Substitutions in a nanobody against a halobacterial adenylyl-sulfate kinase

The starting design was a nanobody modelled against adenylyl-sulfate kinase from Halobacteria, with its three CDR loops and part of its framework resting on a largely acidic surface. All structures here were computed, and each effect came from comparing predicted interfaces, with nothing measured.

Target sequence: MILWLVGLSSAGKTTVGHELYKKIKRERNDVLFLDGDHLREVWGDDIGHTEKARYENGWRYCRLGKLLDDQGIHAVCCVLSLFKEHRQWNRQNLSSYFEVYLEVPMETLKRRDAKDLYARAERGEIENVVGVDIPFETPEDPDLVLENDDPPTDPDVLADRILDALPDDSPFP

Starting nanobody, numbered sequentially rather than by an antibody scheme: QVQLQESGGGLVQAGGSLRLSCAASGNTDSIFTMGWYRQAPGKEREFVAAISLTGVTNYADSVKGRFTISRDNAKNTVYLQMNSLKPEDTAVYYCASPGGGYWGQGTQVTVSS

Backbone model:
Amino acid sequence: MILWLVGLSSAGKTTVGHELYKKIKRERNDVLFLDGDHLREVWGDDIGHTEKARYENGWRYCRLGKLLDDQGIHAVCCVLSLFKEHRQWNRQNLSSYFEVYLEVPMETLKRRDAKDLYARAERGEIENVVGVDIPFETPEDPDLVLENDDPPTDPDVLADRILDALPDDSPFP
Amino acid sequence: QVQLQESGGGLVQAGGSLRLSCAASGNTDSIFTMGWYRQAPGKEREFVAAISLTGVTNYADSVKGRFTISRDNAKNTVYLQMNSLKPEDTAVYYCASPGGGYWGQGTQVTVSS
């Protein structure tokens, strides 16, 4: 099963995804934890953060998911996932795909803004910030929406809600 | 190798409307999103609006509901319809393509009270 956790920067997707991965890893060894930063390191320095680069990199994520799926390896993927074309391809081409959207209001993300990312992008000091100069369209058909407004829900609780929402034929507890 | 050319700036009375245009030319294969920034005298540049290749939009809170961004992909042109203009909208407006480092030269918008 490929678990696809989607969210903007500061939404908490990596924190929730890591808790989810730990819960799965206790019961089985055939699961990977993948996030966008780790995968960029795997590629080396060959791809940036421009909108075009994100489109191309999104296909790398999809193709890696397919490689794992074809070999019966499970993954928790924490990705921004900007393009609906990539998510549609996953749903059509992966044997077991579960999409979670971690929803946080933009006002809350701006308050959390730990790296001053959104404020700097609004001032035009940096470019390629999804949710500012790159518009973000919310996923149209996620399998689960998790709200994580302030005060934030415990990542452990959110990870349990993902497990509880999985289909009955899920390989996970 | 992308050139951005703005047009449509000018002087308008408060409550009035203007439409800005930005035409992209050159190697446009890498242009997905186009948008607008503005800079008032003595202020930092600020984000105004952006539109993706597929028509997804984002607006600064200060212009939401008054400004509408649109695009014509066949012409590689983006438009900013500015309605209910206020004196605080007075600025140089810049067209930009995120990630390419491409900026227009700017067009002056002046809103008189």
């Amino acid at each position: 099963m490929i678990l696809w956790l989607v969210g903007l920067s500061s939404a908490g997707k990596t924190t929730v995804g890591h808790e989810l991965y730990k819960k799965i890893k206790r019961e089985r060894n055939d699961v990977l934890f993948l996030d966008g930063d780790h995968l960029r390191e795997v590629w080396g320095d060959d791809i940036g953060h421009t909108e075009k680069a994100r489109y191309e990199n999104g296909w790398r994520y999809c193709r890696l998911g397919k490689l794992l799926d074809d070999q019966g390896i499970h993954a928790v993927c924490c990705v921004l996932s900007l393009f609906k074309e990539h998510r549609q391809w996953n749903r059509q081409n992966l044997s077991s795909y579960f999409e979670v959207y971690l929803e946080v209001p933009m006002e809350t993300l701006k308050r959390r803004d730990a790296k001053d990312l959104y404020a700097r992008a609004e001032r035009g000091e940096i470019e390629n910030v999804v949710g500012v100069d790159i518009p973000f369209e919310t996923p149209e058909d996620p399998d689960l929406v998790l709200e994580n407004d302030d005060p934030p829900t415990d990542p452990d609780v959110l990870a349990d809600r993902i497990l509880d929402a999985l289909p009955d034929d899920s390989p996970f507890p | 190798q992308v050139q951005l050319q703005e047009s449509g700036g000018g002087l308008v009375q408060a409550g009035g409307s203007l439409r800005l245009s930005c035409a992209a030319s050159g190697n446009t294969d890498s242009i997905f999103t186009m948008g607008w920034y503005r800079q008032a005298p003595g202020k930092e540049r600020e984000f105004v609006a952006a539109i993706s290749l597929t028509g997804v939009t984002n607006y600064a809170d200060s212009v939401k509901g008054r400004f509408t961004i649109s695009r014509d992909n066949a012409k590689n042109t983006v438009y900013l319809q500015m309605n209910s203009l206020k004196p605080e909208d007075t600025a140089v407006y810049y067209c930009a393509s995120p990630g390419g480092g491409y900026w227009g030269q700017g067009t002056q918008v002046t809103v008189s009270s």

CDR1 met a target helix at Glu51 and Lys52, while CDR2 lay along a target loop from Gly131 to Glu137. CDR3 reached the target's Asn128 and Asp133, and framework residue Phe47 formed a backbone hydrogen bond with the target's Glu122.

Round 1 introduced F32L and T33S in CDR1, and predicted affinity rose. The smaller Leu32 kept the target's Glu51 and Phe83 but released Lys52 and Tyr55. Ser33 preserved both hydrogen bonds to the target's Glu51 while losing Pro135, and the binder's Thr54 gained a hydrogen bond to the target's Glu137. The trimmed loop may have seated better, though neither substitution was isolated. This became the current lead.

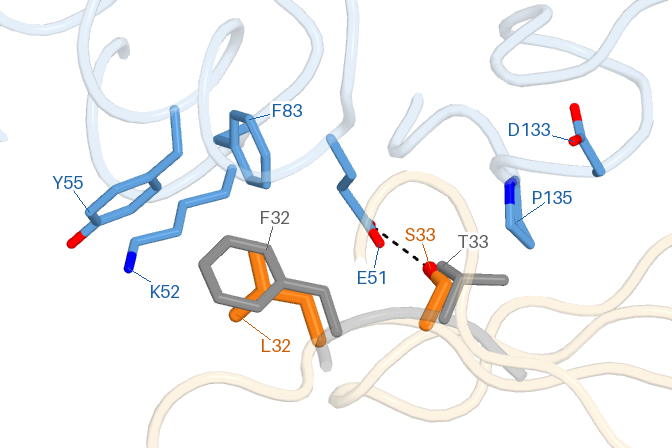
F32L and T33S near target Glu51, Lys52, Tyr55 and Phe83, with old side chains gray, new ones orange and target residues blue. Throughout, dashed lines are the polar contacts of just the one model drawn; the text goes by what most predictions agree on, which may be fewer bonds.

Round 2 paired N58Y in CDR2 with P98R in CDR3 and ranked far worse. Asn58 had hydrogen-bonded to the target backbone at Gly131 and Val132, and Pro98 had rested against the target's Asp133 and Ile134. The variant could not be placed reliably, perhaps because one or both larger side chains lacked room.

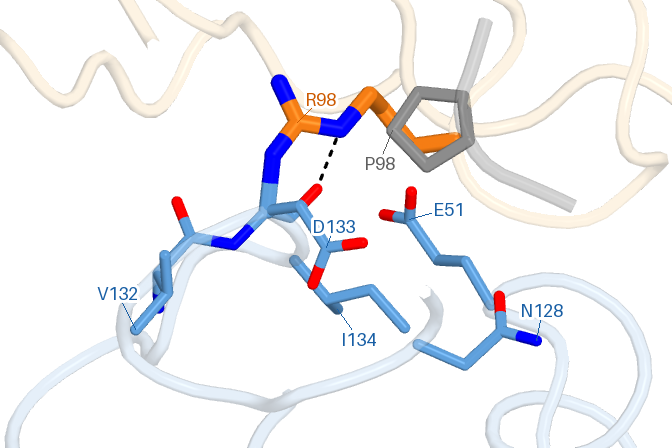
P98R beside target Val132, Asp133 and Ile134.

In round 3, S52N in CDR2 came out ahead in the prediction. Like serine, Asn52 lay against the target's Pro135, but it also hydrogen-bonded to Glu137. An amide reaches slightly farther than a hydroxyl and can donate to a carboxylate, which plausibly explains the gain. The substitution was carried forward.

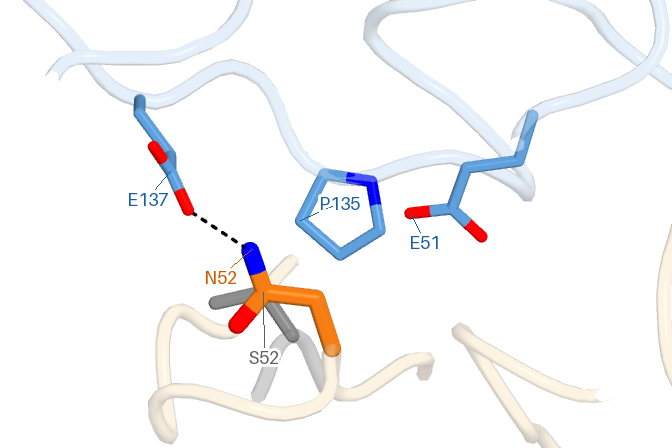
S52N with target Glu51, Pro135 and Glu137.

With P98I and G100T in CDR3, round 4 ranked better. Ile98 retained the target's Asp133 but lost Ile134, and Thr100 made no lasting contact where glycine had only grazed the target's Glu127. The binder's Phe47 regained contact with Asp133, while a salt bridge and two hydrogen bonds elsewhere disappeared. The contacts did not explain the improvement. Both substitutions joined the current lead.

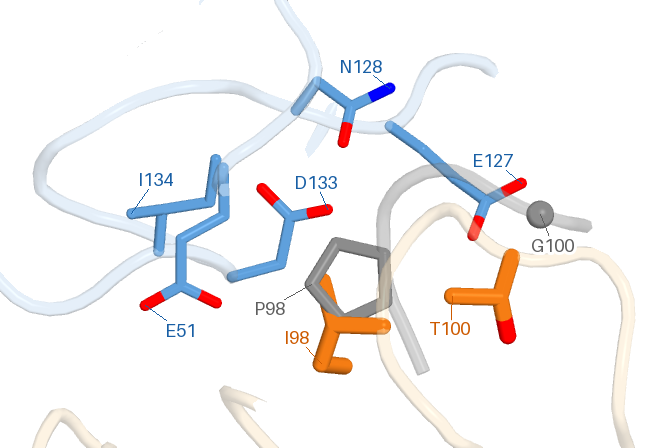
P98I and G100T near target Glu127, Asn128, Asp133 and Ile134.

Round 5 tried V56K in CDR2, and predicted affinity fell sharply. Val56 had lain against the target's Pro135 and Glu137, whereas the lysine variant had no dependable placement. Despite the nearby negative charge, a long, flexible chain was probably a poor replacement for a compact, branched one.

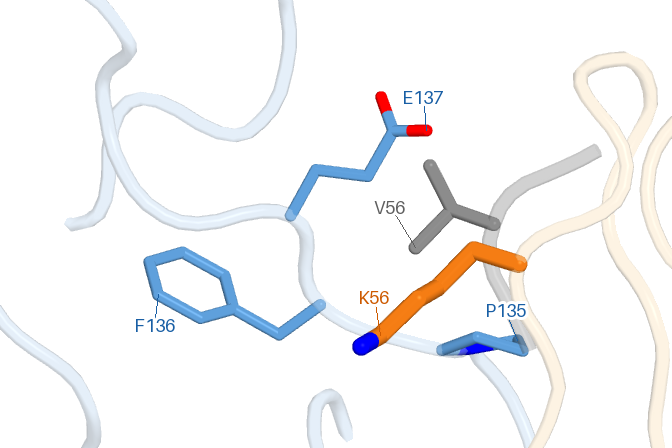
V56K beside target Pro135, Phe136 and Glu137.

A50S and I51D, both in CDR2, came out far behind in the prediction in round 6. Ala50 had fitted against the target's Asp133 and Pro135, which Ile51 scarcely reached. The binding mode became uncertain. Since this isoleucine usually faces a nanobody's core, a buried charge may have disturbed the loop, although Ser50 could also have contributed.

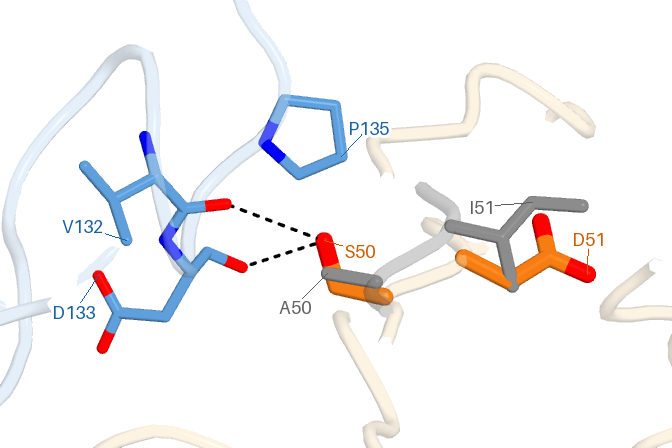
A50S and I51D near target Val132, Asp133 and Pro135.

Round 7 brought T54S and V56T into CDR2 and ranked about level. Ser54 kept the hydrogen bond to the target's Glu137, and Thr56 covered Pro135 and Glu137 as valine had. Retaining a hydroxyl at one position and a branched shape at the other apparently sufficed. The current lead stayed unchanged.

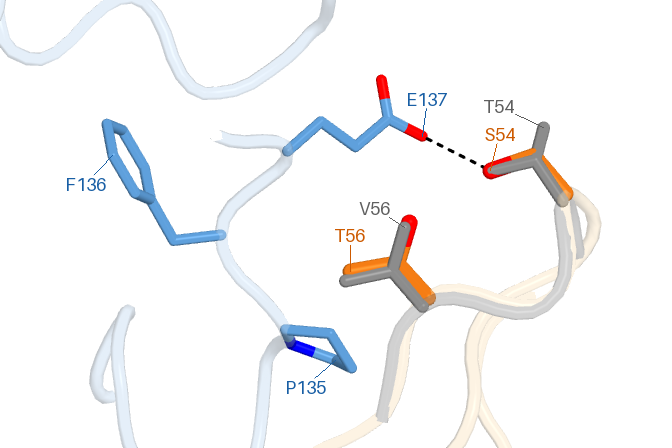
V56T and T54S with target Pro135, Phe136 and Glu137.

Predicted affinity dropped steeply in round 8, with S33I in CDR1 and T57A in CDR2. Ile33 touched the target's Glu51, Ile134 and Pro135 but lost both of serine's hydrogen bonds to Glu51. The binder's Asn52 and Thr54 also let go of the target's Glu137. Position 57 remained peripheral, so the likelier cause was trading polar anchors for greasy contact at position 33.

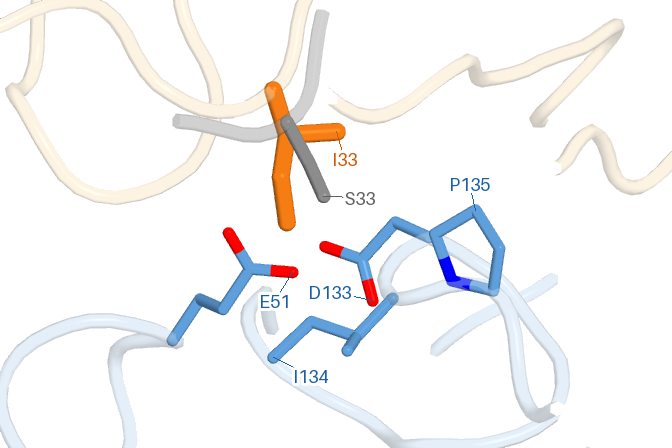
S33I among target Glu51, Asp133, Ile134 and Pro135.

T57F in round 9 left predicted affinity essentially unchanged and was not kept. Both threonine and phenylalanine merely brushed the target's Pro135, suggesting that this side chain pointed away from the interface.

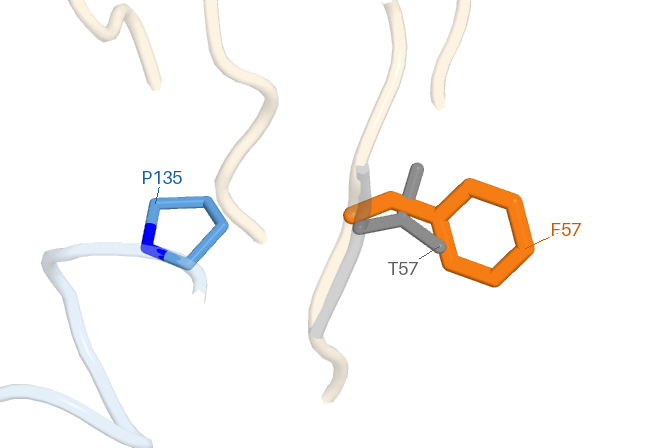
T57F near target Pro135.

Round 10 tested N52Y, which ranked far worse. Asn52 had combined contact with the target's Pro135 and a hydrogen bond to Glu137, but no convincing complex emerged with tyrosine. The ring was probably too large for a site that had accommodated serine and asparagine.

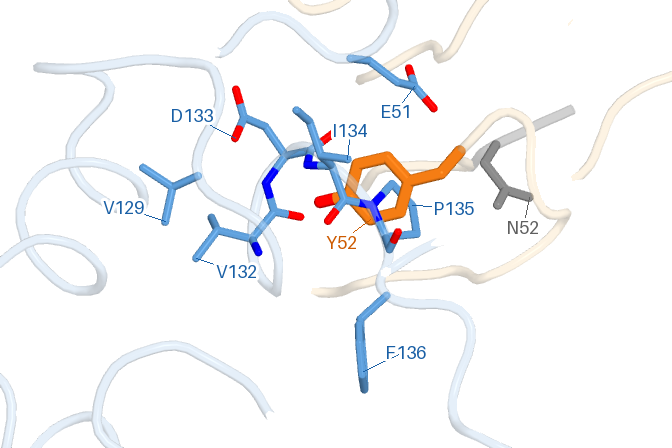
N52Y overlaid on the earlier design's pose, with target Glu51 and Val132 through Phe136.

In round 11, S33K and V56Y came out well behind in the prediction. They replaced the serine bonded to the target's Glu51 and the valine against Pro135 and Glu137, leaving the nanobody's position unresolved. Lysine could in principle pair with glutamate, but added bulk at either site may have prevented a close approach.

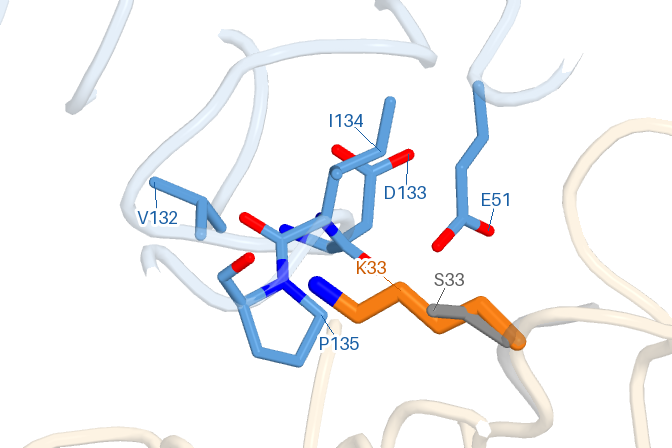
S33K overlaid on the earlier design's pose, with target Glu51, Asp133, Ile134 and Pro135.

Round 12 combined L32M and S33N, and predicted affinity fell a long way. Met32 kept the target's Lys52 but lost Glu51. Asn33 hydrogen-bonded to the target's Glu51 side chain and Asp133 backbone, yet its own backbone bond to Glu51 was gone. The binder's Asn52 switched to Glu51, and both it and Thr54 lost the target's Glu137. The new bonds apparently could not replace the old arrangement.

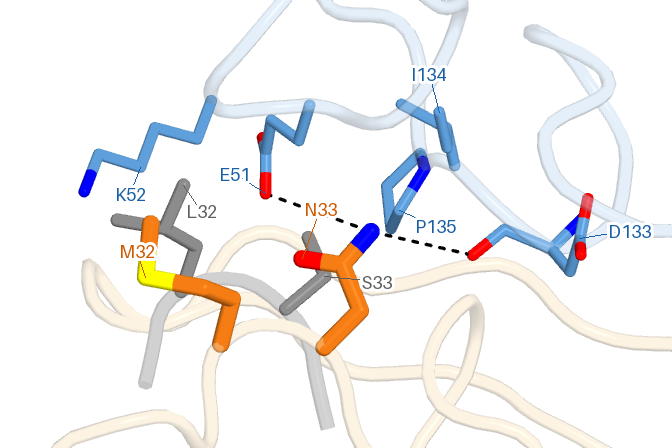
S33N and L32M near target Glu51, Lys52 and Asp133.

A50I and N58I ranked much worse in round 13, and the model gave no trustworthy complex. Isoleucine may have crowded the target's Asp133 and Pro135, where Ala50 had fitted. At position 58, its side chain could not reproduce asparagine's hydrogen bonds to the target backbone.

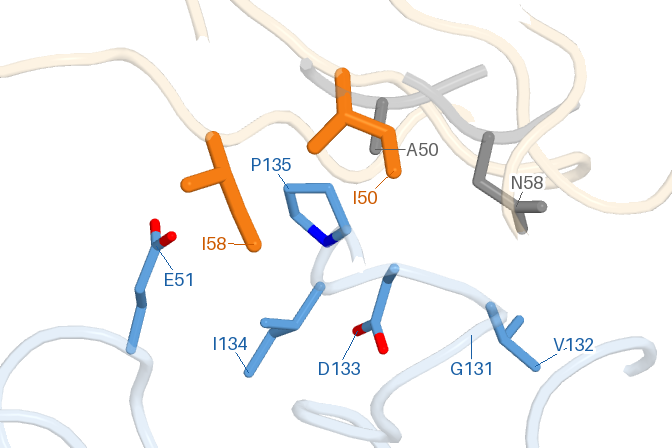
A50I and N58I along target Gly131 through Pro135.

Round 14 made N58H alone, which came out far behind in the prediction. His58 touched the target's Gly131 and Val132 and kept the hydrogen bond to the Gly131 backbone, but lost the one to Val132. This suggested that the site needed the amide's particular geometry, beyond polarity alone.

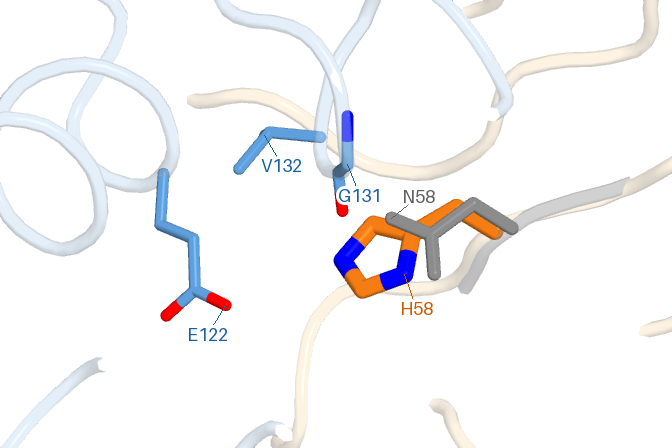
N58H with target Glu122, Gly131 and Val132.

With G99S in CDR3, round 15 saw predicted affinity fall heavily. The backbone of Gly99 had hydrogen-bonded to the target's Glu127, and the serine variant found no credible placement. Glycine may have allowed a turn or a close approach that even a small side chain obstructed.

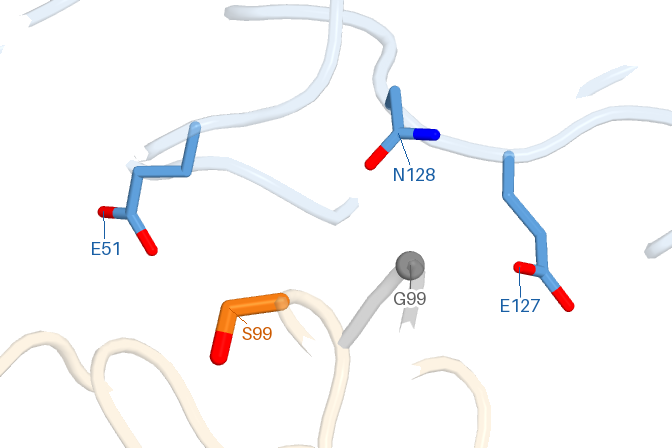
G99S near target Glu51, Glu127 and Asn128.

Round 16, with S33P and N58D, ranked far worse, and its docking was unreliable. Proline lacks both the backbone NH and the hydroxyl with which Ser33 could bond to the target's Glu51. Aspartate matches Asn58 in size but cannot donate to backbone carbonyls, and it added negative charge near the target's Asp133. Either loss might have been enough.

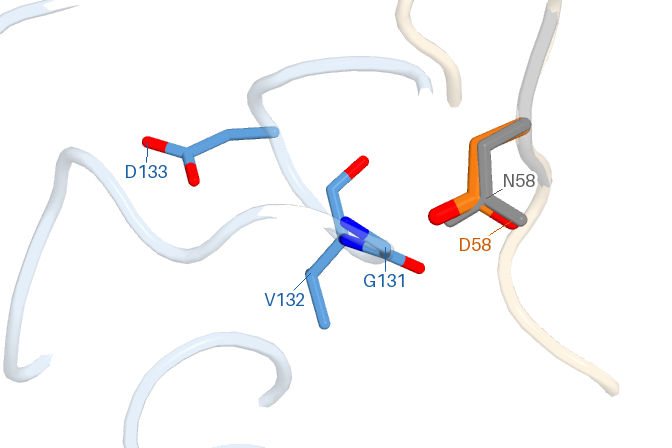
N58D overlaid on the earlier design's pose, with target Gly131, Val132 and Asp133.

S33T and N52D lowered predicted affinity greatly in round 17, leaving no well-defined complex. Threonine had made the same bonds as serine to the target's Glu51 in the starting design, so suspicion fell mainly on Asp52. It presumably turned asparagine's hydrogen bond with the target's Glu137 into repulsion between two acids.

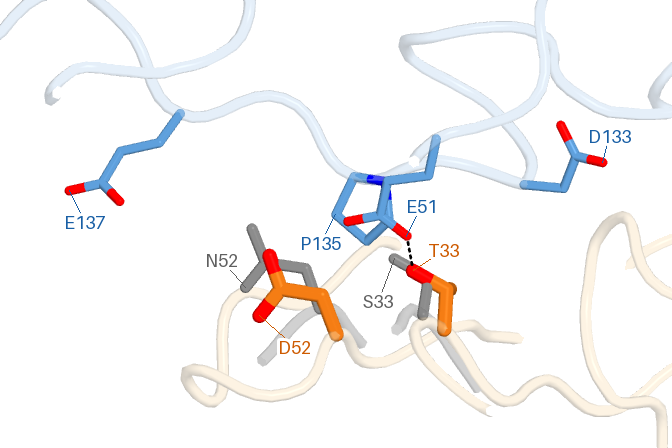
S33T and N52D with target Glu51, Asp133, Pro135 and Glu137.

The best design overall was the one from round 4, carrying F32L, T33S, S52N, P98I and G100T. It ranked far better than the start, and its interface was predicted with confidence.

Final nanobody: QVQLQESGGGLVQAGGSLRLSCAASGNTDSILSMGWYRQAPGKEREFVAAINLTGVTNYADSVKGRFTISRDNAKNTVYLQMNSLKPEDTAVYYCASIGTGYWGQGTQVTVSS

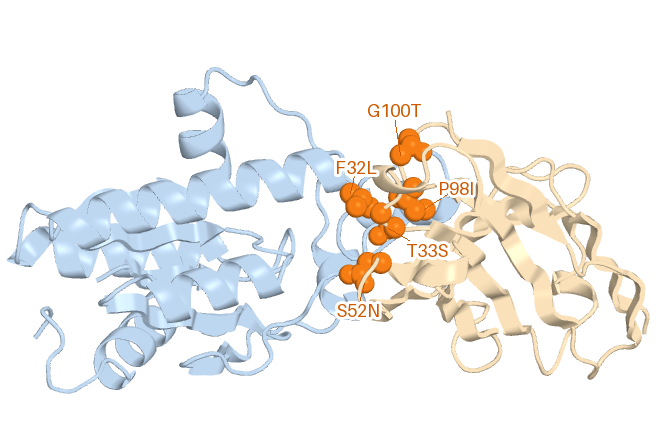
The final complex, with the target pale blue, the binder pale orange and side chains that differ from the start as orange spheres.

Against this target, the predictions favored compact, neutral hydrogen-bond donors on the binder: a small hydroxyl residue at 33 for the target's Glu51, asparagine at 52 and serine or threonine at 54 for Glu137, and asparagine at 58 for the Gly131 and Val132 backbone. Close fit came from the binder's Leu32, Phe47, Ala50 and Ile98, with valine or threonine at 56 and glycine at 99. Position 57 offered little. The predictions argued against bulk around the target's Pro135, new acids in CDR2, lysines added simply to match the surface charge, and extra contact gained at the cost of the hydrogen bonds to Glu51, Val132 and Glu137.